# Mutations in a nanobody designed against a Nocardioides winged helix-turn-helix protein

Target, a winged helix-turn-helix domain-containing protein from Nocardioides: MPDEPRRLKDPRELRAIAHPLRMAILEQLTMHGPLTATELSERLGESPANCSWHLRKLAEHNFVEEAESTGGRRRPWQVSSIGMGWNQEDDADAETLMAGHALTRMWLERWVDRFLTAEQAVADKPEWRRAATLSQSATWLTADELAEMNAEMSAVMMRHLDRLEDPSKRPEGAQLCELVGWGAPVDPSIAGESR

Starting nanobody binder, numbered sequentially rather than by an antibody scheme: DVQLVESGGGLVQPGGSLRLSCAASGDISSFFFMGWYRQAPGKQRELVATILNNGGKAYADSVKGRFTISRDNAKNTVYLQMNSLRPEDTAVYYCNAISMYLLLPPKSYWGQGTLVTVSS

Computed backbone of the complex, before any changes:
């Protein structure tokens, strides 16, 4: 198990994970690890050599590490830390803030792309099409009200998190689902008001 | 490995108060979501209260106005102040922490639980 959650403060660390294949590798190892480079290549549709190269890039910044092997097989890889954050510090310098914003953009684009792919994949599956949704709401809130609503939304999204780690808790017919959400203040012009 | 240790449980009369503590072995400012769940005998575990890393809080309807969650990052501790306790609050209370969410699917950590009994 990784030691503790990691706070990313170095723009080089942020840039090291800002790559589509490295993000995909981190996701696979977090959800299914430990995995060998060959197993990752099969899951991701990449060459084992390419996966190995990116694993080593991640290892240079301590995002992944080799796990113990049993029986002389190729050593699998695992995440070194779970839970990473950036842009949390009030005093972060401009380079760190820019790298963090770029990383956030890449993750949001990745989540949007996955939703659009899923929408196509369930087009002929009525029960899943009806269960899937895209929704948006806008209203006037104080900062405290927004924080409370975001906490409530987060609690709903985390309700069944134990099923990710424990397959025995998954009911029959369950599929992997991704829930994404955010609430943020926006420019009032979306409501037809001036700045 | 992240370790969460609850304390503060015990026997209390209806109308009484308890303060639960959850001490973490690591820096809790790195957790996106920390909270308290409870499980009464024969029932499913339910969320009681949660606090996000930005300070946002949420409560189950059954405890709103009676329970308050807080965190002290300097002490790596999350608290649950439970006031006006009722017999239906009797349960094992578990501390939960979820890693930062923005980058990877979150991973959950649990304490071993502390028993709260509300009885005359």
């Amino acid at each position: 198990m990784p030691d503790e959650p990691r706070r990313l403060k170095d723009p080089r660390e942020l840039r090291a994970i800002a790559h589509p294949l490295r993000m995909a590798i981190l996701e696979q190892l977090t959800m299914h690890g430990p995995l060998t480079a060959t197993e990752l290549s099969e899951r991701l549709g990449e060459s084992p050599a390419n996966c190995s190269w990116h694993l080593r890039k991640l290892a240079e910044h301590n995002f992944v590490e080799e796990a113990e092997s049993t029986g002389g097989r190729r050593r699998p890889w695992q995440v070194s830390s779970i839970g990473m954050g950036w842009n949390q510090e009030d005093d972060a310098d401009a380079e760190t803030l820019m790298a963090g914003h770029a990383l956030t953009r890449m993750w949001l684009e990745r989540w949007v792309d996955r939703f659009l792919t899923a929408e196509q994949a369930v087009a002929d599956k009525p029960e899943w099409r009806r269960a899937a949704t895209l929704s948006q709401s806008a209203t006037w809130l104080t900062a405290d009200e927004l924080a409370e609503m975001n906490a409530e939304m987060s609690a709903v999204m985390m309700r069944h998190l134990d099923r990710l780690e424990d397959p025995s808790k998954r009911p029959e017919g369950a599929q992997l689902c991704e829930l994404v959400g955010w609430g943020a203040p926006v420019d009032p012009s979306i409501a037809g008001e001036s700045r | 490995d992240v370790q969460l240790v609850e304390s503060g449980g015990g026997l209390v009369q209806p109308g009484g108060s308890l303060r639960l503590s959850c001490a973490a072995s690591g820096d809790i400012s790195s957790f996106f979501f920390m909270g308290w769940y409870r499980q009464a005998p024969g029932k499913q575990r339910e969320l009681v209260a949660t606090i996000l890393n930005n300070g946002g809080k949420a409560y189950a309807d059954s405890v709103k106005g009676r329970f308050t969650i807080s965190r002290d990052n300097a002490k790596n501790t999350v608290y649950l102040q439970m006031n006006s306790l009722r017999p239906e609050d009797t349960a094992v209370y578990y501390c939960n922490a979820i890693s930062m969410y923005l980058l990877l699917p979150p991973k959950s950590y649990w304490g071993q639980g502390t028993l709260v009994t509300v009885s005359s």

All structures and binding effects described here were predicted computationally, and none was measured.

## 1. F32Y

Under F32Y, the interface was predicted to become neither stronger nor weaker. In the binder's CDR1, F32 lay against the target's helical residues S154 and M158. Tyrosine kept this packing and added a hydrogen bond to S154, which may have only repaid the cost of taking its hydroxyl out of water. The starting design remained the incumbent.

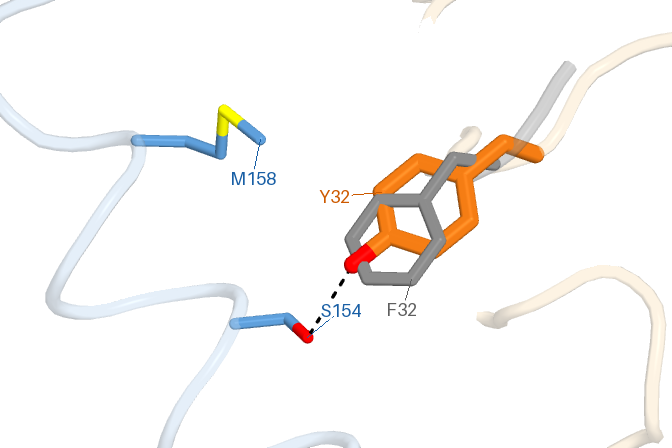
F32Y beside target S154 and M158, with the old side chain in gray, the new one in orange and target residues in blue. Dashes in these pictures mark polar contacts in a single prediction; the text follows the consensus of the predictions, so the two can differ.

## 2. T50W

T50W was computed to be an affinity-enhancing mutation. The small CDR2 threonine had only grazed target A151 and A155. Tryptophan packed against both, reached target E152 and formed a hydrogen bond to the A151 backbone, although binder F33 lost its contact with A155. Alanines leave the face of a helix accessible, which probably suited a broad ring carrying a hydrogen-bond donor. This variant became the incumbent.

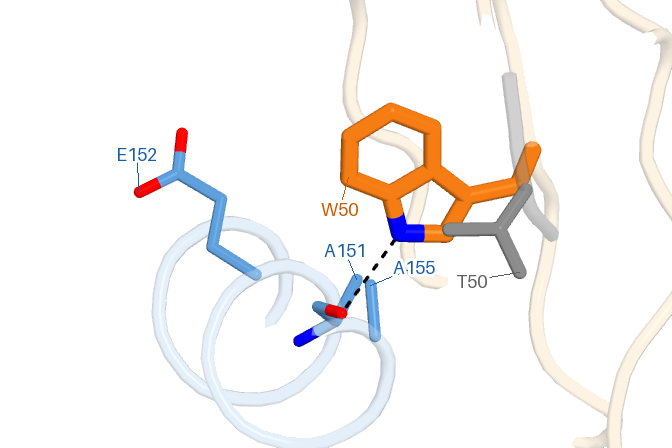
T50W with target A151, E152 and A155.

## 3. G56A

The modelled effect of G56A was to reduce binding. G56, in CDR2, made only slight contact with target A147 and A151, and the alanine variant could not be placed reliably on the target. No new contacts could therefore be assessed, but the loop may need glycine's small size or backbone freedom. G56 was retained.

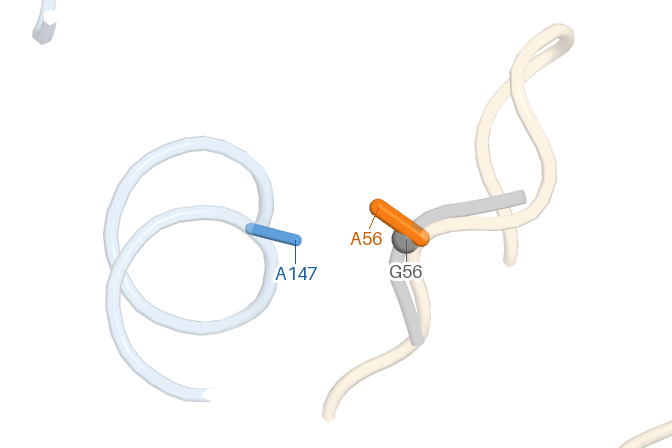
G56A near target A147.

## 4. F32H

With F32H, the nanobody was expected to bind about as well as the incumbent. The smaller, more polar histidine lost the phenylalanine's packing on target M158 and only brushed S154. New contacts elsewhere may have compensated: binder F33 met target A155, S99 met G83, and M100 met R7. The mutation was not adopted.

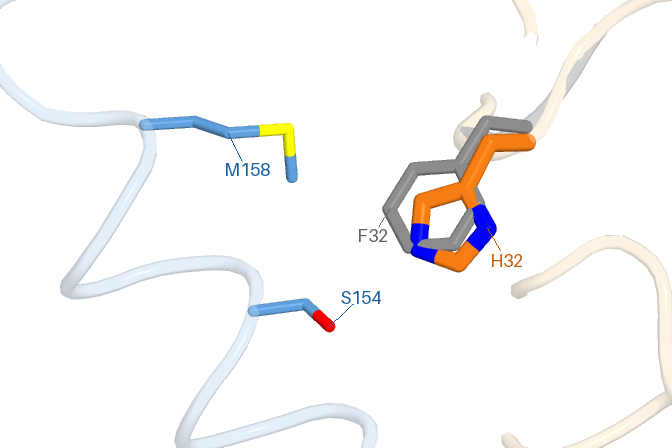
F32H with target S154 and M158.

## 5. L102T

In a word, the prediction for L102T was worse. In CDR3, L102 packed against target W86 and W107 and formed a backbone-to-backbone hydrogen bond with target M84. Threonine still touched both tryptophans but lost that bond. A shorter, polar, β-branched side chain plausibly fitted this aromatic site less well and drew the backbone out of position. L102 was kept.

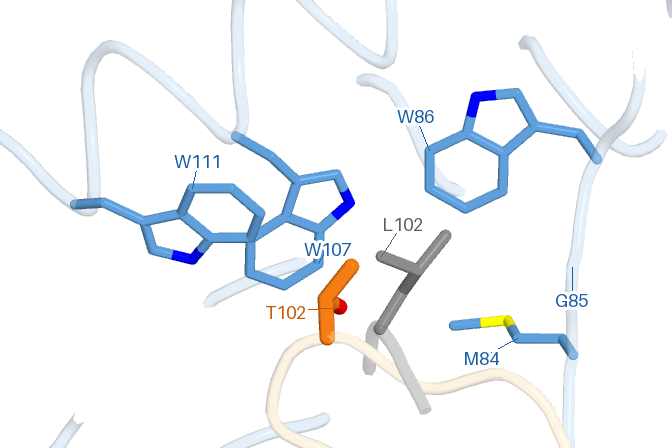
L102T among target M84, G85, W86, W107 and W111.

## 6. Y101F

Y101F was predicted to strengthen the interface. The CDR3 tyrosine had scarcely reached target M84, whereas phenylalanine packed against it. Removing the hydroxyl probably let the ring settle against the nonpolar methionine without burying an unpaired polar group. The incumbent became T50W+Y101F.

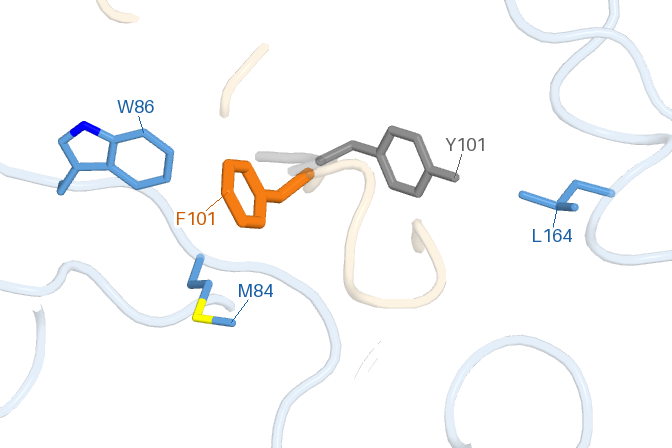
Y101F with target M84, W86 and L164.

## 7. M100Q

M100Q was modelled as an affinity-reducing mutation. In the incumbent, this CDR3 methionine had no persistent contact with the target, and glutamine only skimmed target G83, M84 and G85. Binder L103 gained packing on target I17, as did L104 on L26 and T30, so the contacts did not explain the decline. M100 stayed.

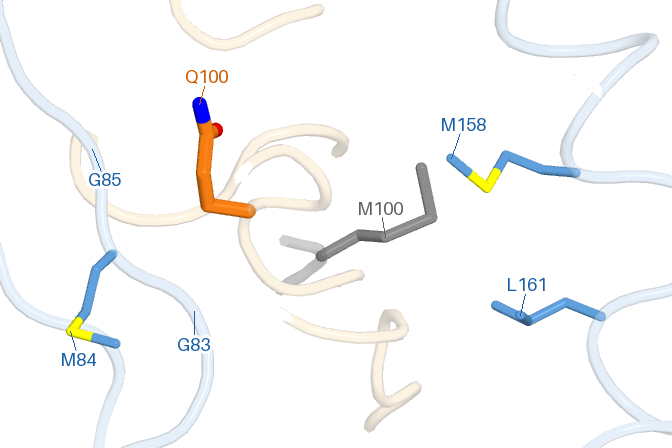
M100Q with target G83, M84, G85, M158 and L161.

## 8. P106Y

The computed effect of P106Y was to boost binding. The CDR3 proline had rested on target L161, while tyrosine lay against T30, V79 and I82 instead. Binder S99 gained a hydrogen bond to the target's I82 backbone, F101 reached target L26, and F33 packed on A155. In exchange, F33 left target M158, S99 left P5, and P105 left T30.

The large ring probably covered this mostly nonpolar patch well, and removing proline's constraint may have helped the loop resettle. The incumbent became T50W+Y101F+P106Y.

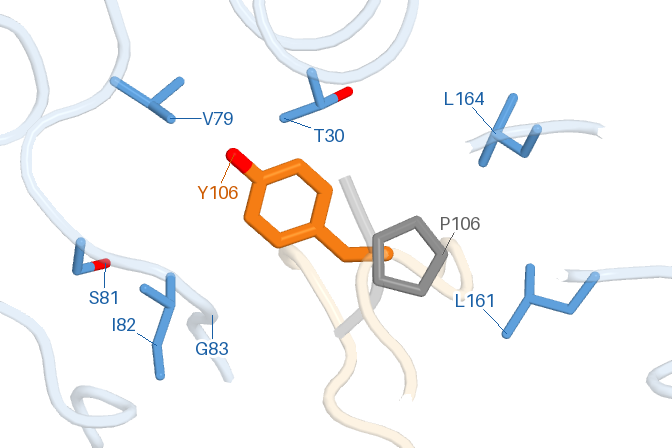
P106Y with target T30, V79, S81, I82, G83, L161 and L164.

## 9. G56L

G56L left the nanobody a much weaker predicted binder. Leucine packed on target A147, which glycine had hardly touched, and CDR3 gained contacts with target F63, W107 and M158. However, binder L52 lost target S154, and both the S99 hydrogen bond and the Y106 packing at target I82 disappeared. Taken with G56A, this suggested that an added side chain here disturbed CDR2 or the binder's seating. The incumbent was unchanged.

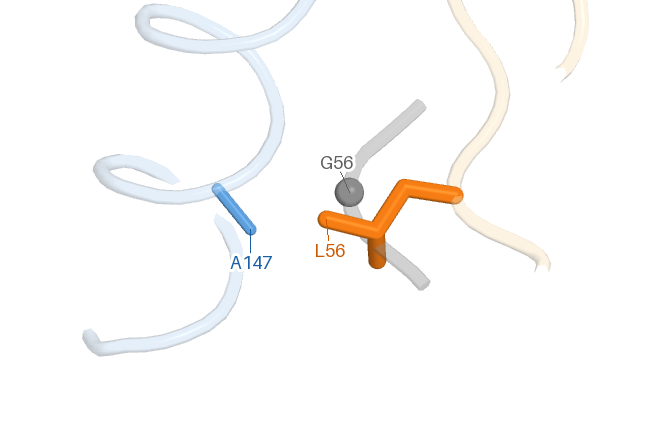
G56L beside target A147.

## 10. L103F

The prediction for L103F was far worse than for the incumbent. L103, in CDR3, nestled against target W86, W107 and W111. The variant bound in a different orientation, with phenylalanine against L26, M84 and W107. The rigid ring apparently could not occupy the space that leucine filled among the tryptophans. L103 was retained.

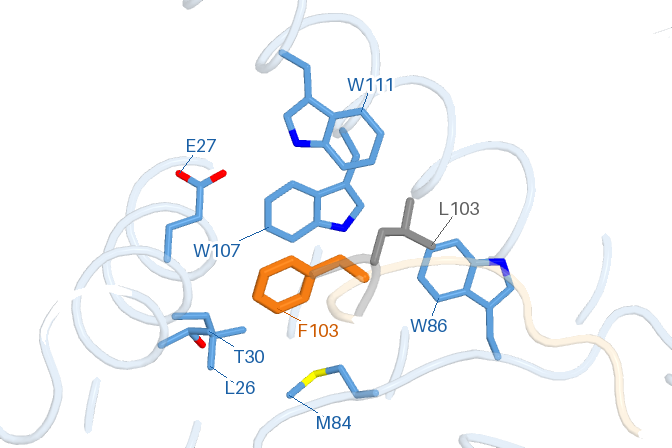
L103F with target L26, E27, T30, M84, W86, W107 and W111.

## 11. M34V

Under M34V, the modelled interface became much weaker. Neither residue at this CDR1 position made lasting contact with the target. Nevertheless, the binder shifted, S99 lost its hydrogen bond to target I82, and F101 and L102 lost their packing on target M84. This position usually points into the nanobody core, so the shorter valine may have altered the support beneath the loops. The mutation was discarded.

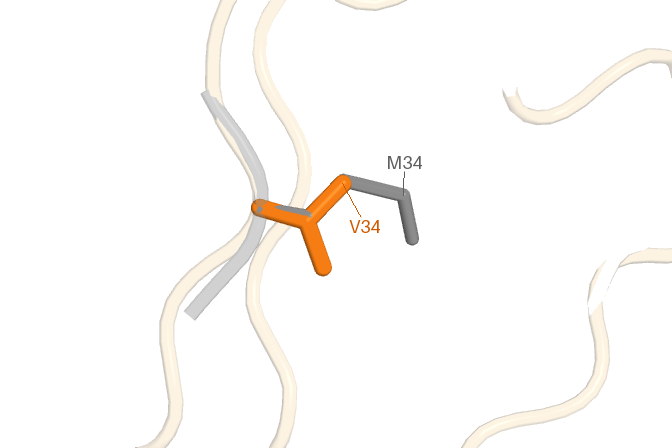
M34V, with the old binder superposed on the new pose and no target residue close enough to draw.

## 12. M100Q

Applied to T50W+Y101F+P106Y, M100Q was predicted to reduce affinity sharply. In this background, M100 formed a backbone-to-backbone hydrogen bond with target M84. Glutamine made no sustained contact, the binder moved, and L102 also lost its backbone bond to M84. Since glutamine offers the same backbone groups, and had fared poorly even before M100 made this bond, methionine may have helped to shape CDR3. The incumbent stood.

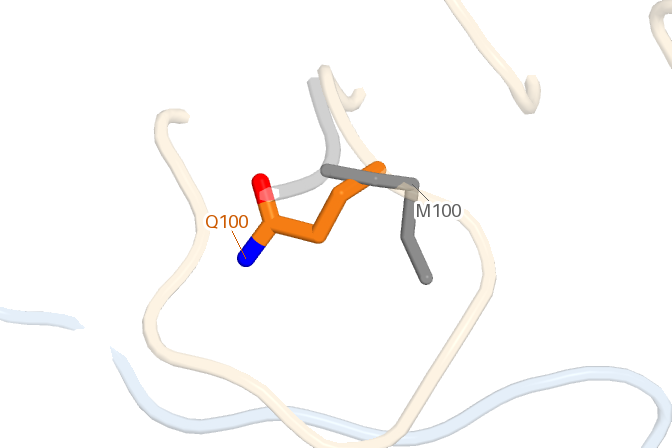
M100Q, with the old binder overlaid on the new pose and no target residue near enough to show.

## 13. L103M

L103M was computed to cut binding substantially. Whereas leucine sat against target W86, W107 and W111, the methionine variant yielded no dependable binding geometry. Together with L103F, this suggested that hydrophobicity alone was insufficient and that leucine's compact, branched shape mattered. L103 was kept.

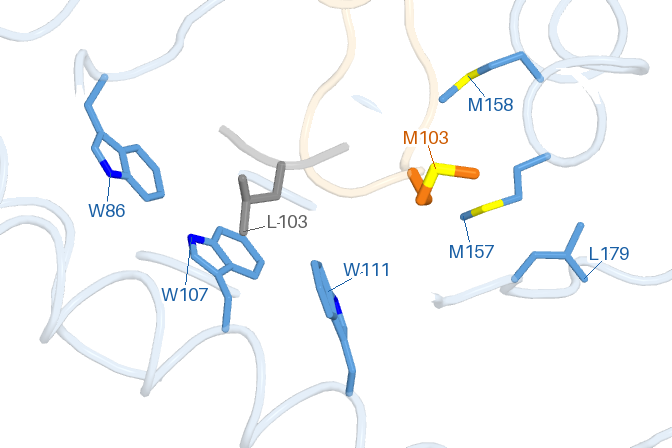
L103M, with the variant laid onto the earlier design's pose, beside target W86, W107, W111, M157, M158 and L179.

## 14. S108D

With S108D, the nanobody was expected to be a far weaker binder. S108, in CDR3, had formed a hydrogen bond through its backbone to target E165. Aspartate instead made a salt bridge with target R7 in a different binding arrangement. Repulsion from E165 may have disfavored the original arrangement, and the new charge pair evidently did not make up for its loss. S108 remained.

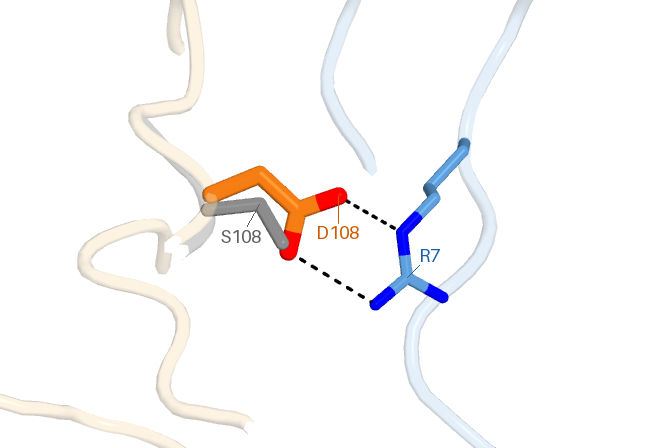
S108D with target R7, the old binder being superposed on the new pose.

## 15. W50F

The predicted verdict on W50F was worse. Phenylalanine still covered target A151 and A155 but lost the packing on E152 and the hydrogen bond to the A151 backbone. Binder K64 also lost its salt bridge with target E148, and binder D27 approached the like-charged target E4. Tryptophan's advantage therefore probably came from both its larger surface and its ring NH. W50 was retained.

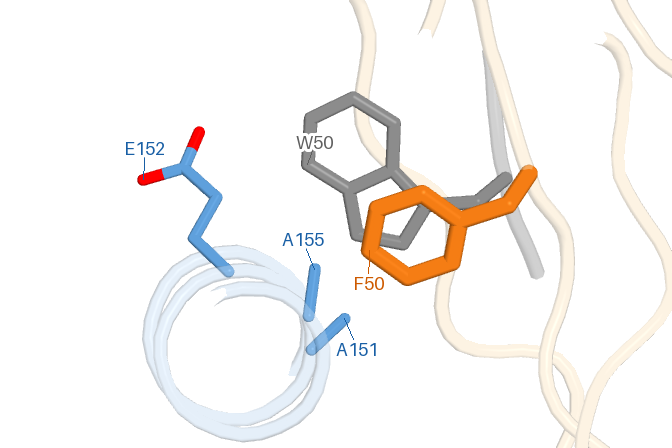
W50F with target A151, E152 and A155.

## The best design and what the predictions favor

The best design was T50W+Y101F+P106Y. It was predicted to bind far better than the starting nanobody, with moderate confidence in the modelled interface.

Final sequence: DVQLVESGGGLVQPGGSLRLSCAASGDISSFFFMGWYRQAPGKQRELVAWILNNGGKAYADSVKGRFTISRDNAKNTVYLQMNSLRPEDTAVYYCNAISMFLLLPYKSYWGQGTLVTVSS

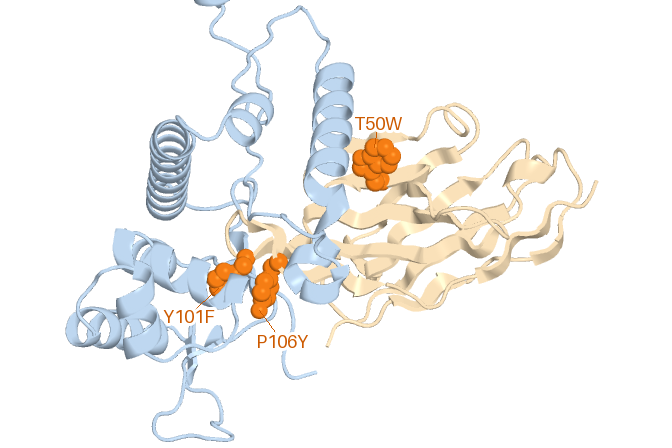
The final complex, with the target in pale blue, the binder in pale orange and side chains that differ from the start as orange spheres.

The predictions favored a largely hydrophobic CDR3. Binder positions 102 and 103 preferred leucine against the target's W86 and W107, with L103 also reaching W111. Phenylalanine suited position 101 beside target L26 and M84, and tyrosine suited position 106 over T30, V79 and I82. Hydrogen bonds from binder S99, M100 and L102 to the target backbone at I82 and M84 appeared to hold this loop in place.

On the target helix bearing A151 and A155, the models favored a large aromatic hydrogen-bond donor, tryptophan, at binder position 50. Position 32 was more permissive, accepting phenylalanine, tyrosine or histidine about equally.

The predictions argued against adding a side chain at binder G56, shortening M34 to valine, placing the polar residues tried at 100 and 102, reshaping L103, or putting a negative charge at 108 near target E165. A new contact was not enough when the established fit was lost.